Editing an antibody Fv against a UPF0033 domain protein

The starting design was an antibody Fv placed against a UPF0033 domain-containing protein from Carboxydothermus, where it covered part of a helix, a neighboring strand and the loop that follows. Nothing was tested at the bench, and all structures and effects on binding are a model's predictions.

Target sequence: MKVIKTIDLREYVCPMTYVILQAEIANLNSGDKIAAILAGKNTLADVTKSLKMDGHRVEKIEEEGEEIYKIIITVK

Starting design: VH: EVQLVESGGGLVQPGGSLRLSCAASGFTFDDDYIHWVRKAPGKGLEWVARIFPSTGYTRYADSVKGRFTISADTSKNTAYLQMNSLRAEDTAVYYCSREDLELLGPITYWGQGTLVTVSS VL: DIQMTQSPSSLSASVGDRVTITCRASQDISNWLAWYQEKPGKAPKLLIYSADTLESGVPSRFSGSRSGTDFTLTISSLQPEDFATYYCQQDLNAPLTFGQGTKVEIK

Predicted structure:
């Protein structure tokens, strides 16, 4: 299944970053794929950990710029 | 099996150029950072450069910025370090290494290194 | 740039000794610190990542800890194969700086 939405979360820091992502995911169906753009390794690690704890799958992580990461998520 | 094999080291005069190669196998080359790290005689480890092969995004240490260029050819699973304007202080064993981005940071595999000697 | 100050630069120890090596980061790096072992003629080997997580296949006598910006590698009972040089490295962001190294020698 192709990514149905890409959201830019670079302006946020955790916990707000994950709160916003959760709200976006709540509008999606199981198996849907969403991409998130994150700034910094701390945010990347925190968001990735929270997604896994909530049962979502992190399919892929790419670096797209200086400390800019794109993650592909499959919704639980 | 993850493998990284460096080649291209040798003796070169100051101001000269040399191109190192890092042939990779046993992992998804496109999705991991590839680094160059060096160890000069009597000195510690020094990080030199990294590339994320699928996007081509690169970072360099200040000591080599403007002189060295890291690149990758994903069709050959090979990374390169083009070293120009070489100086005596660039003399070192150069290691190619892999960082698994899903582990979020550590260099997990190292090649055996290739020696570069910059001397008159 | 983040500086890593590693100490001691060298130490002499006997088989069975408890060995402690420290690194201090010049700024907060959270837990983004790795420890490597280097033996003569060999490539460096990852021992510990995320400050305290043991890499697969590394003996349990190795451990890592963090207190603020101070990081510690401990070898609980030194073995003959542990005589090597140890490096810390911050991996929060580039440039991915290393400590100066600690050479562990047999007494």
């Amino acid at each position: 299944m192709k990514v149905i939405k890409t959201i830019d979360l670079r302006e946020y820091v955790c916990p707000m970053t994950y709160v916003i992502l959760q709200a976006e995911i709540a509008n999606l169906n199981s198996g849907d794929k969403i991409a998130a753009i994150l700034a910094g390794k701390n945010t990347l690690a925190d968001v990735t950990k929270s997604l896994k704890m909530d049962g979502h799958r992190v399919e892929k992580i790419e670096e797209e710029g200086e400390e800019i990461y794109k993650i592909i998520i499959t919704v639980k | 099996e993850v493998q990284l094999v460096e080649s291209g080291g040798g003796l070169v005069q100051p101001g000269g150029s040399l191109r190192l190669s890092c042939a990779a196998s046993g992992f998804t080359f496109d999705d991991d950072y590839i680094h160059w790290v060096r160890k000069a005689p009597g000195k510690g480890l020094e990080w030199v450069a990294r590339i994320f092969p699928s996007t081509g995004y690169t970072r360099y240490a200040d000591s080599v910025k403007g002189r060295f260029t890291i690149s990758a050819d994903t069709s050959k699973n090979t990374a390169y370090l083009q070293m120009n304007s070489l100086r005596a202080e660039d003399t070192a064993v150069y290691y190619c290494s892999r960082e698994d981005l899903e582990l979020l940071g550590p260099i997990t595999y190292w090649g055996q290194g290739t020696l570069v000697t910059v001397s008159s | 740039d983040i500086q890593m100050t590693q100490s001691p630069s060298s130490l002499s120890a006997s088989v069975g000794d408890r060995v402690t090596i420290t690194c201090r980061a010049s700024q907060d790096i959270s837990n983004w610190l790795a420890w490597y072992q280097e033996k003569p003629g060999k490539a460096p080997k990852l021992l510990i990542y995320s400050a305290d997580t043991l890499e697969s296949g590394v003996p349990s006598r190795f451990s890592g800890s963090r207190s603020g910006t101070d990081f510690t590698l401990t070898i609980s009972s030194l073995q003959p194969e542990d005589f090597a040089t140890y490096y810390c490295q911050q991996d929060l962001n580039a440039p991915l700086t290393f400590g100066q190294g600690t050479k562990v020698e047999i007494k």

Residues are numbered sequentially along each chain, without an antibody numbering scheme, and binder residues are marked VH or VL.

CDR-H2 lay along an acidic stretch of the target. VH R50 formed salt bridges with target E63 and E67, VH R59 formed one with target E66, and VH F52 and Y57 rested on the segment from target E62 to E66. From CDR-H1, VH Y33 hydrogen-bonded to target E63 and VH D31 paired with target K60. In CDR-H3, VH L101 met target I61, while VH L104 reached target L44 and A45 on the helix. Target K41, also on the helix, was held by VH E99, VL W32 and VL D91.

Each round made one edit to the parent, meaning the best design so far, and compared the two.

Round 1 made VH Y33G in CDR-H1, which was predicted to be harmless, and the parent was retained. The tyrosine had lain against target E63 and hydrogen-bonded to it, whereas glycine made no lasting contact. Nearby contacts shifted too. Target K41 exchanged its salt bridge with VH E99 for one with VL D91 and gained a backbone hydrogen bond from VH L104, while VH F52 and R59 lost some packing and VH D31 drew near the like-charged target E62. The gains may have offset the losses.

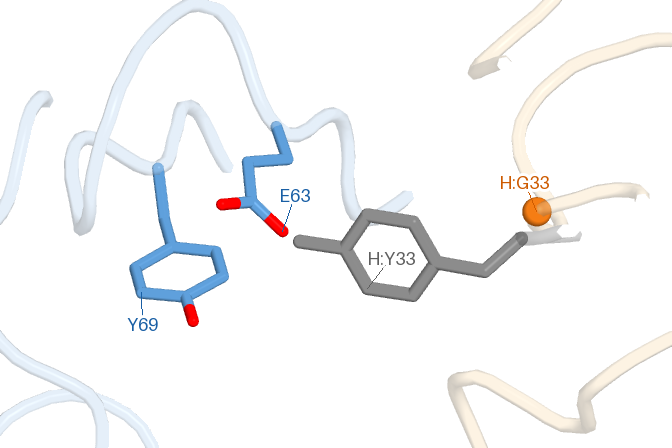
VH Y33G near target E63 and Y69, with the old side chain in gray, the new one in orange and target residues in blue. Dashes in these pictures mark polar contacts in a single prediction; the description keeps to bonds found in a majority of the models.

Round 2 tried VH F52I in CDR-H2, and it came out far behind in the prediction. Phenylalanine had rested against target E62 and E63. With isoleucine the model found no reliable placement, so there were no new contacts to inspect. Both residues are hydrophobic, which suggests that shape mattered: a branched side chain cannot cover a strand as a flat ring does.

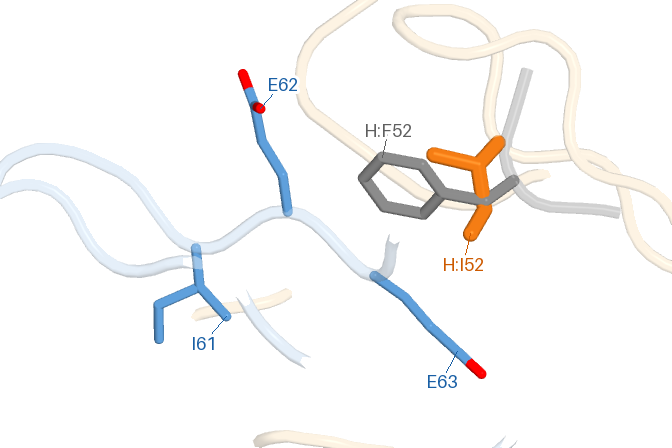
VH F52I beside target I61, E62 and E63.

In round 3, VH F52Y was level with the parent by the score and was not adopted. The tyrosine still leaned on target E62, though no longer on E63, and it hydrogen-bonded to the backbone of target I61. VH T55 lost its bond to the backbone of target E63, and VH L104 gained a backbone bond to target K41. Keeping the ring apparently preserved the fit, with no net return from the added hydroxyl.

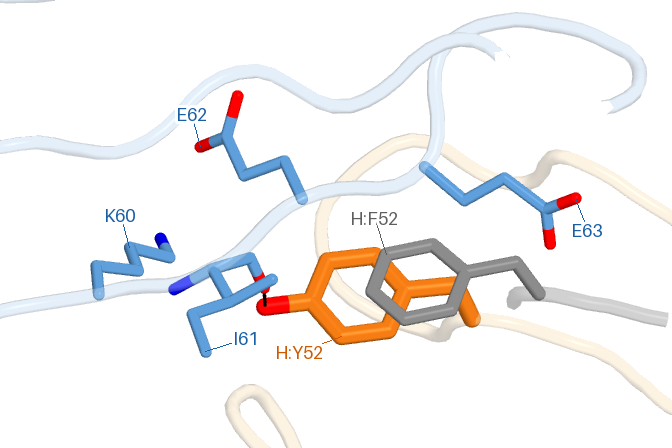
VH F52Y with target residues K60 to E63.

The calculation strongly disfavored VH R50Y, the CDR-H2 edit of round 4. Arginine had bridged target E63 and E67, and the tyrosine variant could not be positioned with confidence. A likely reason is that a neutral ring cannot supply the positive charge that suits two neighboring carboxylates.

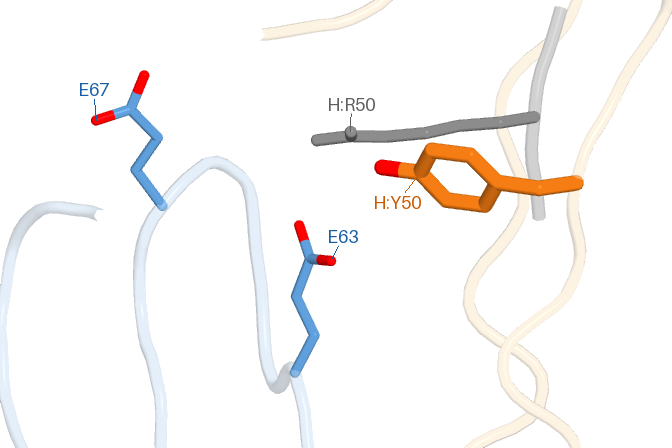
VH R50Y near target E63 and E67.

Round 5 introduced VH F52R and gave a much poorer predicted binder. The ring that had covered target E62 and E63 was gone, and no dependable arrangement of the complex emerged. Arginine might seem a natural partner for two glutamates, but this position probably needed a flat surface more than an opposite charge.

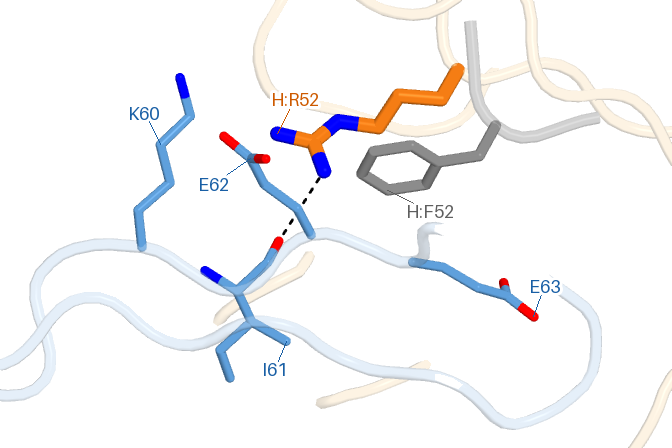
VH F52R alongside target K60, I61, E62 and E63.

VL D91E, made in CDR-L3 in round 6, was neither favored nor disfavored by the calculation, so the parent stayed. Aspartate and glutamate made the same backbone hydrogen bond to target K41. A contact made through the main chain can plausibly ignore one extra methylene in the side chain.

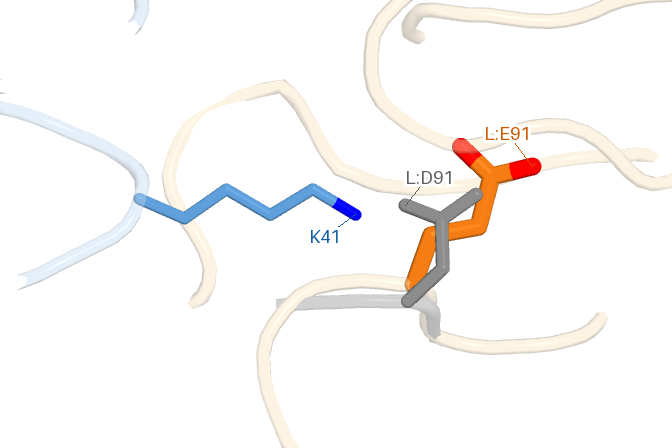
VL D91E next to target K41.

Round 7 made VH D30S in CDR-H1, which finished even in the prediction and was set aside. Neither residue held a contact with the target. Removing a negative charge might be expected to help against an acidic surface, but this one was perhaps too distant to matter.

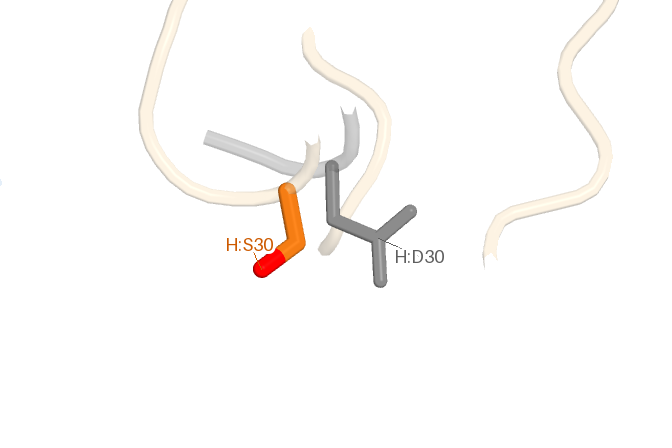
VH D30S, with no target residue close enough to be drawn.

In round 8, VH G105F in CDR-H3 was predicted to be harmless but no help, leaving the parent unchanged. Glycine had only grazed target K41, while phenylalanine packed against target K41, L44 and Y69. The contacts do not explain why this brought no gain, although giving up glycine's backbone freedom may have carried a cost.

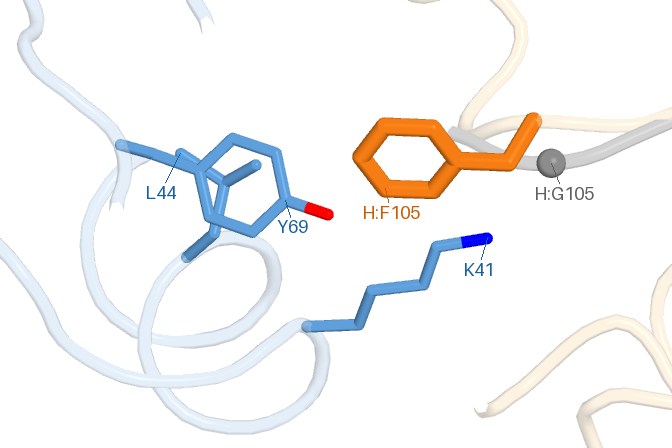
VH G105F among target K41, L44 and Y69.

Round 9 tested VH F52N, which was inferior by the score. The phenylalanine's packing on target E62 and E63 gave way to a complex that the model could not settle. Isoleucine, arginine and asparagine had all lost ground here while tyrosine had not, so the aromatic ring seemed to be the feature that counted.

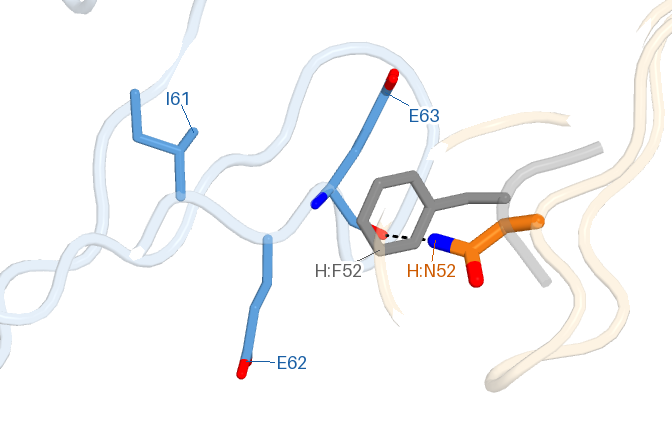
VH F52N facing target I61, E62 and E63.

Round 10 made VH E102L in CDR-H3. It came out ahead in the prediction and became the new parent. Glutamate had merely brushed target E59 and I61, whereas leucine packed against target K60 and I61, and VH L104 also picked up a contact with target T48. The edit probably helped by taking a negative charge away from target E59 and setting a nonpolar group against the isoleucine and the hydrocarbon stem of the lysine.

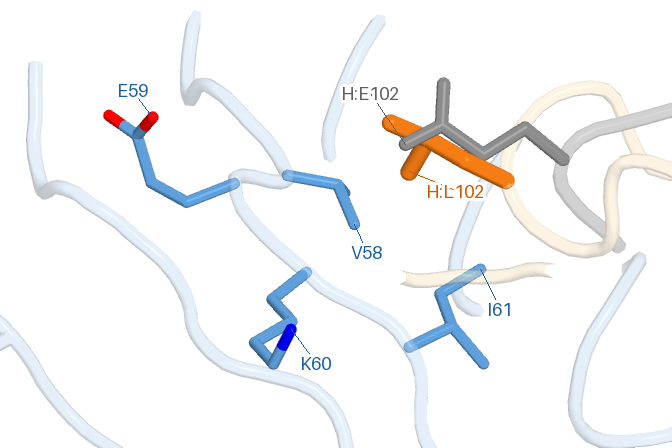
VH E102L beside the target strand from V58 to I61.

In round 11, VL L92G in CDR-L3 was predicted to be harmful relative to this new parent. Leucine had made only glancing contact with target K41, N42 and E67, and glycine kept that with K41 and E67. Target K41 switched its salt bridge from VH E99 to VL D91, and VH L104 lost target T48. Since so little direct contact was removed, the leucine may have been helping to hold its loop in position.

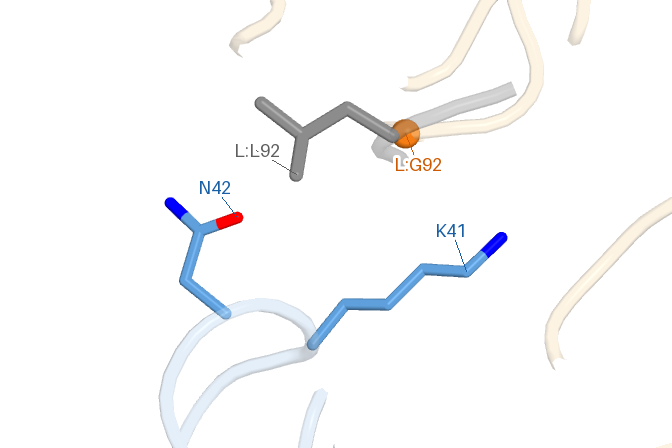
VL L92G near target K41 and N42.

VL L92P, in round 12, was disfavored by the calculation. Of the leucine's light contacts, proline retained only target K41. VL D91 again formed a salt bridge with that lysine and VL N93 packed on target E67, but VH D31 came close to the like charge of target E62. Glycine loosens a backbone and proline restricts it, and both remove the leucine side chain, so either could have disturbed the shape of CDR-L3.

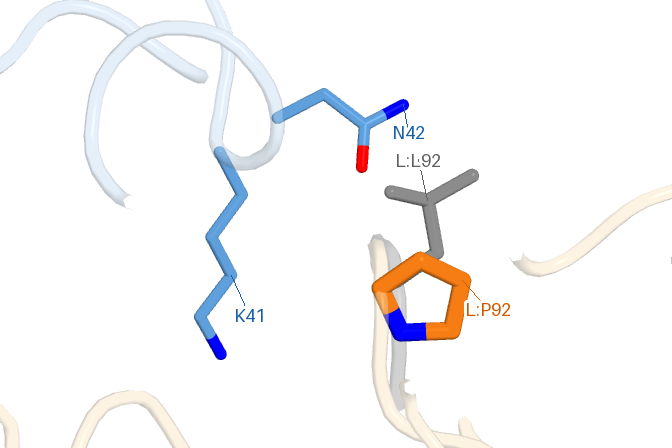
VL L92P near target K41 and N42.

Round 13 added VH T108D in CDR-H3, producing a better predicted binder that took over as the parent, with VH L102 still in place. Neither threonine nor aspartate made a steady contact with the target. The only gain was packing of VL N93 on target E67, which had also appeared with VL L92P, so the contacts do not account for the result. An indirect effect on the base of CDR-H3 is one possibility.

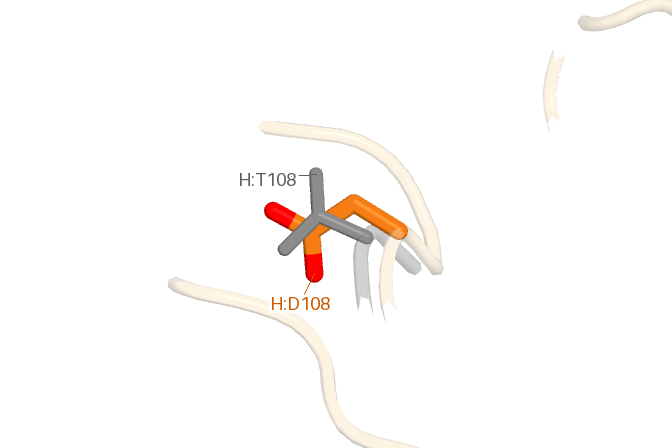
VH T108D, with no target residue near enough to be shown.

Round 14 tried VH L102W, which was far inferior by the score. Leucine had packed on target K60 and I61, and tryptophan spread over the whole run from target V58 to I61. Target E67 also gained a salt bridge with VH R59 and a backbone hydrogen bond from VL A94. These added contacts give no reason for the drop. The large ring may have strained the fit against the strand, where leucine suited better than either glutamate or tryptophan.

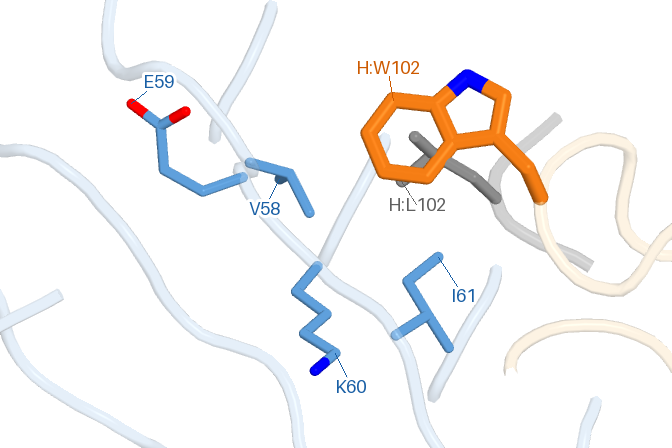
VH L102W with target V58, E59, K60 and I61.

In round 15, VH Y33N came out behind in the prediction, and the parent was kept. Asparagine preserved the hydrogen bond to target E63 but not the packing against it, and VH L101 lost its contact with target Y69. Loss of the ring is an incomplete explanation, because glycine had been tolerated here. Asparagine may have fitted poorly in its own right, or the position may have mattered more in this later parent.

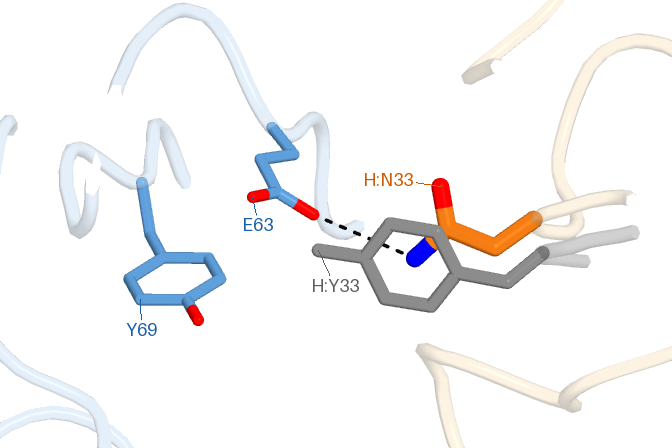
VH Y33N near target E63 and Y69.

The best design overall carried VH E102L and VH T108D, and it was a far better predicted binder than the starting Fv. The model had moderate confidence in its interface.

Final design: VH: EVQLVESGGGLVQPGGSLRLSCAASGFTFDDDYIHWVRKAPGKGLEWVARIFPSTGYTRYADSVKGRFTISADTSKNTAYLQMNSLRAEDTAVYYCSREDLLLLGPIDYWGQGTLVTVSS VL: DIQMTQSPSSLSASVGDRVTITCRASQDISNWLAWYQEKPGKAPKLLIYSADTLESGVPSRFSGSRSGTDFTLTISSLQPEDFATYYCQQDLNAPLTFGQGTKVEIK

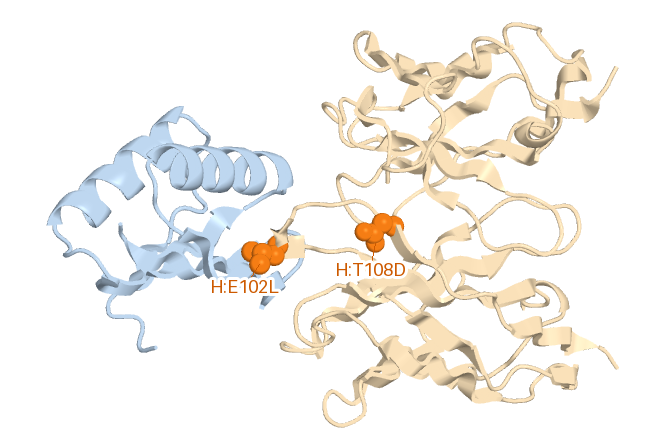
The whole final complex, with the target in pale blue, the binder in pale orange and the side chains that differ from the start as orange spheres.

For this target, the predictions favored positive charge and aromatic rings along the acidic strand and loop. That meant arginine at VH 50, paired with target E63, and phenylalanine or tyrosine at VH 52, against target E62. They also favored a medium-sized nonpolar side chain at VH 102, against target K60 and I61, along with leucine at VL 92 and, for unclear reasons, aspartate at VH 108. Tyrosine remained the safer choice at VH 33, next to target E63.

The rest of the modelled interface rested largely on positions that were never varied. VH Y57 and R59 held target E66, VL N93 met target E67, VH L101 and L104 covered target I61, Y69, L44 and A45, and VH E99 and VL W32 engaged target K41. The predictions argued against tyrosine at VH 50, the nonaromatic residues tried at VH 52, tryptophan at VH 102, asparagine at VH 33, and glycine or proline at VL 92. They gave no support to adding bulk simply to touch more of the target.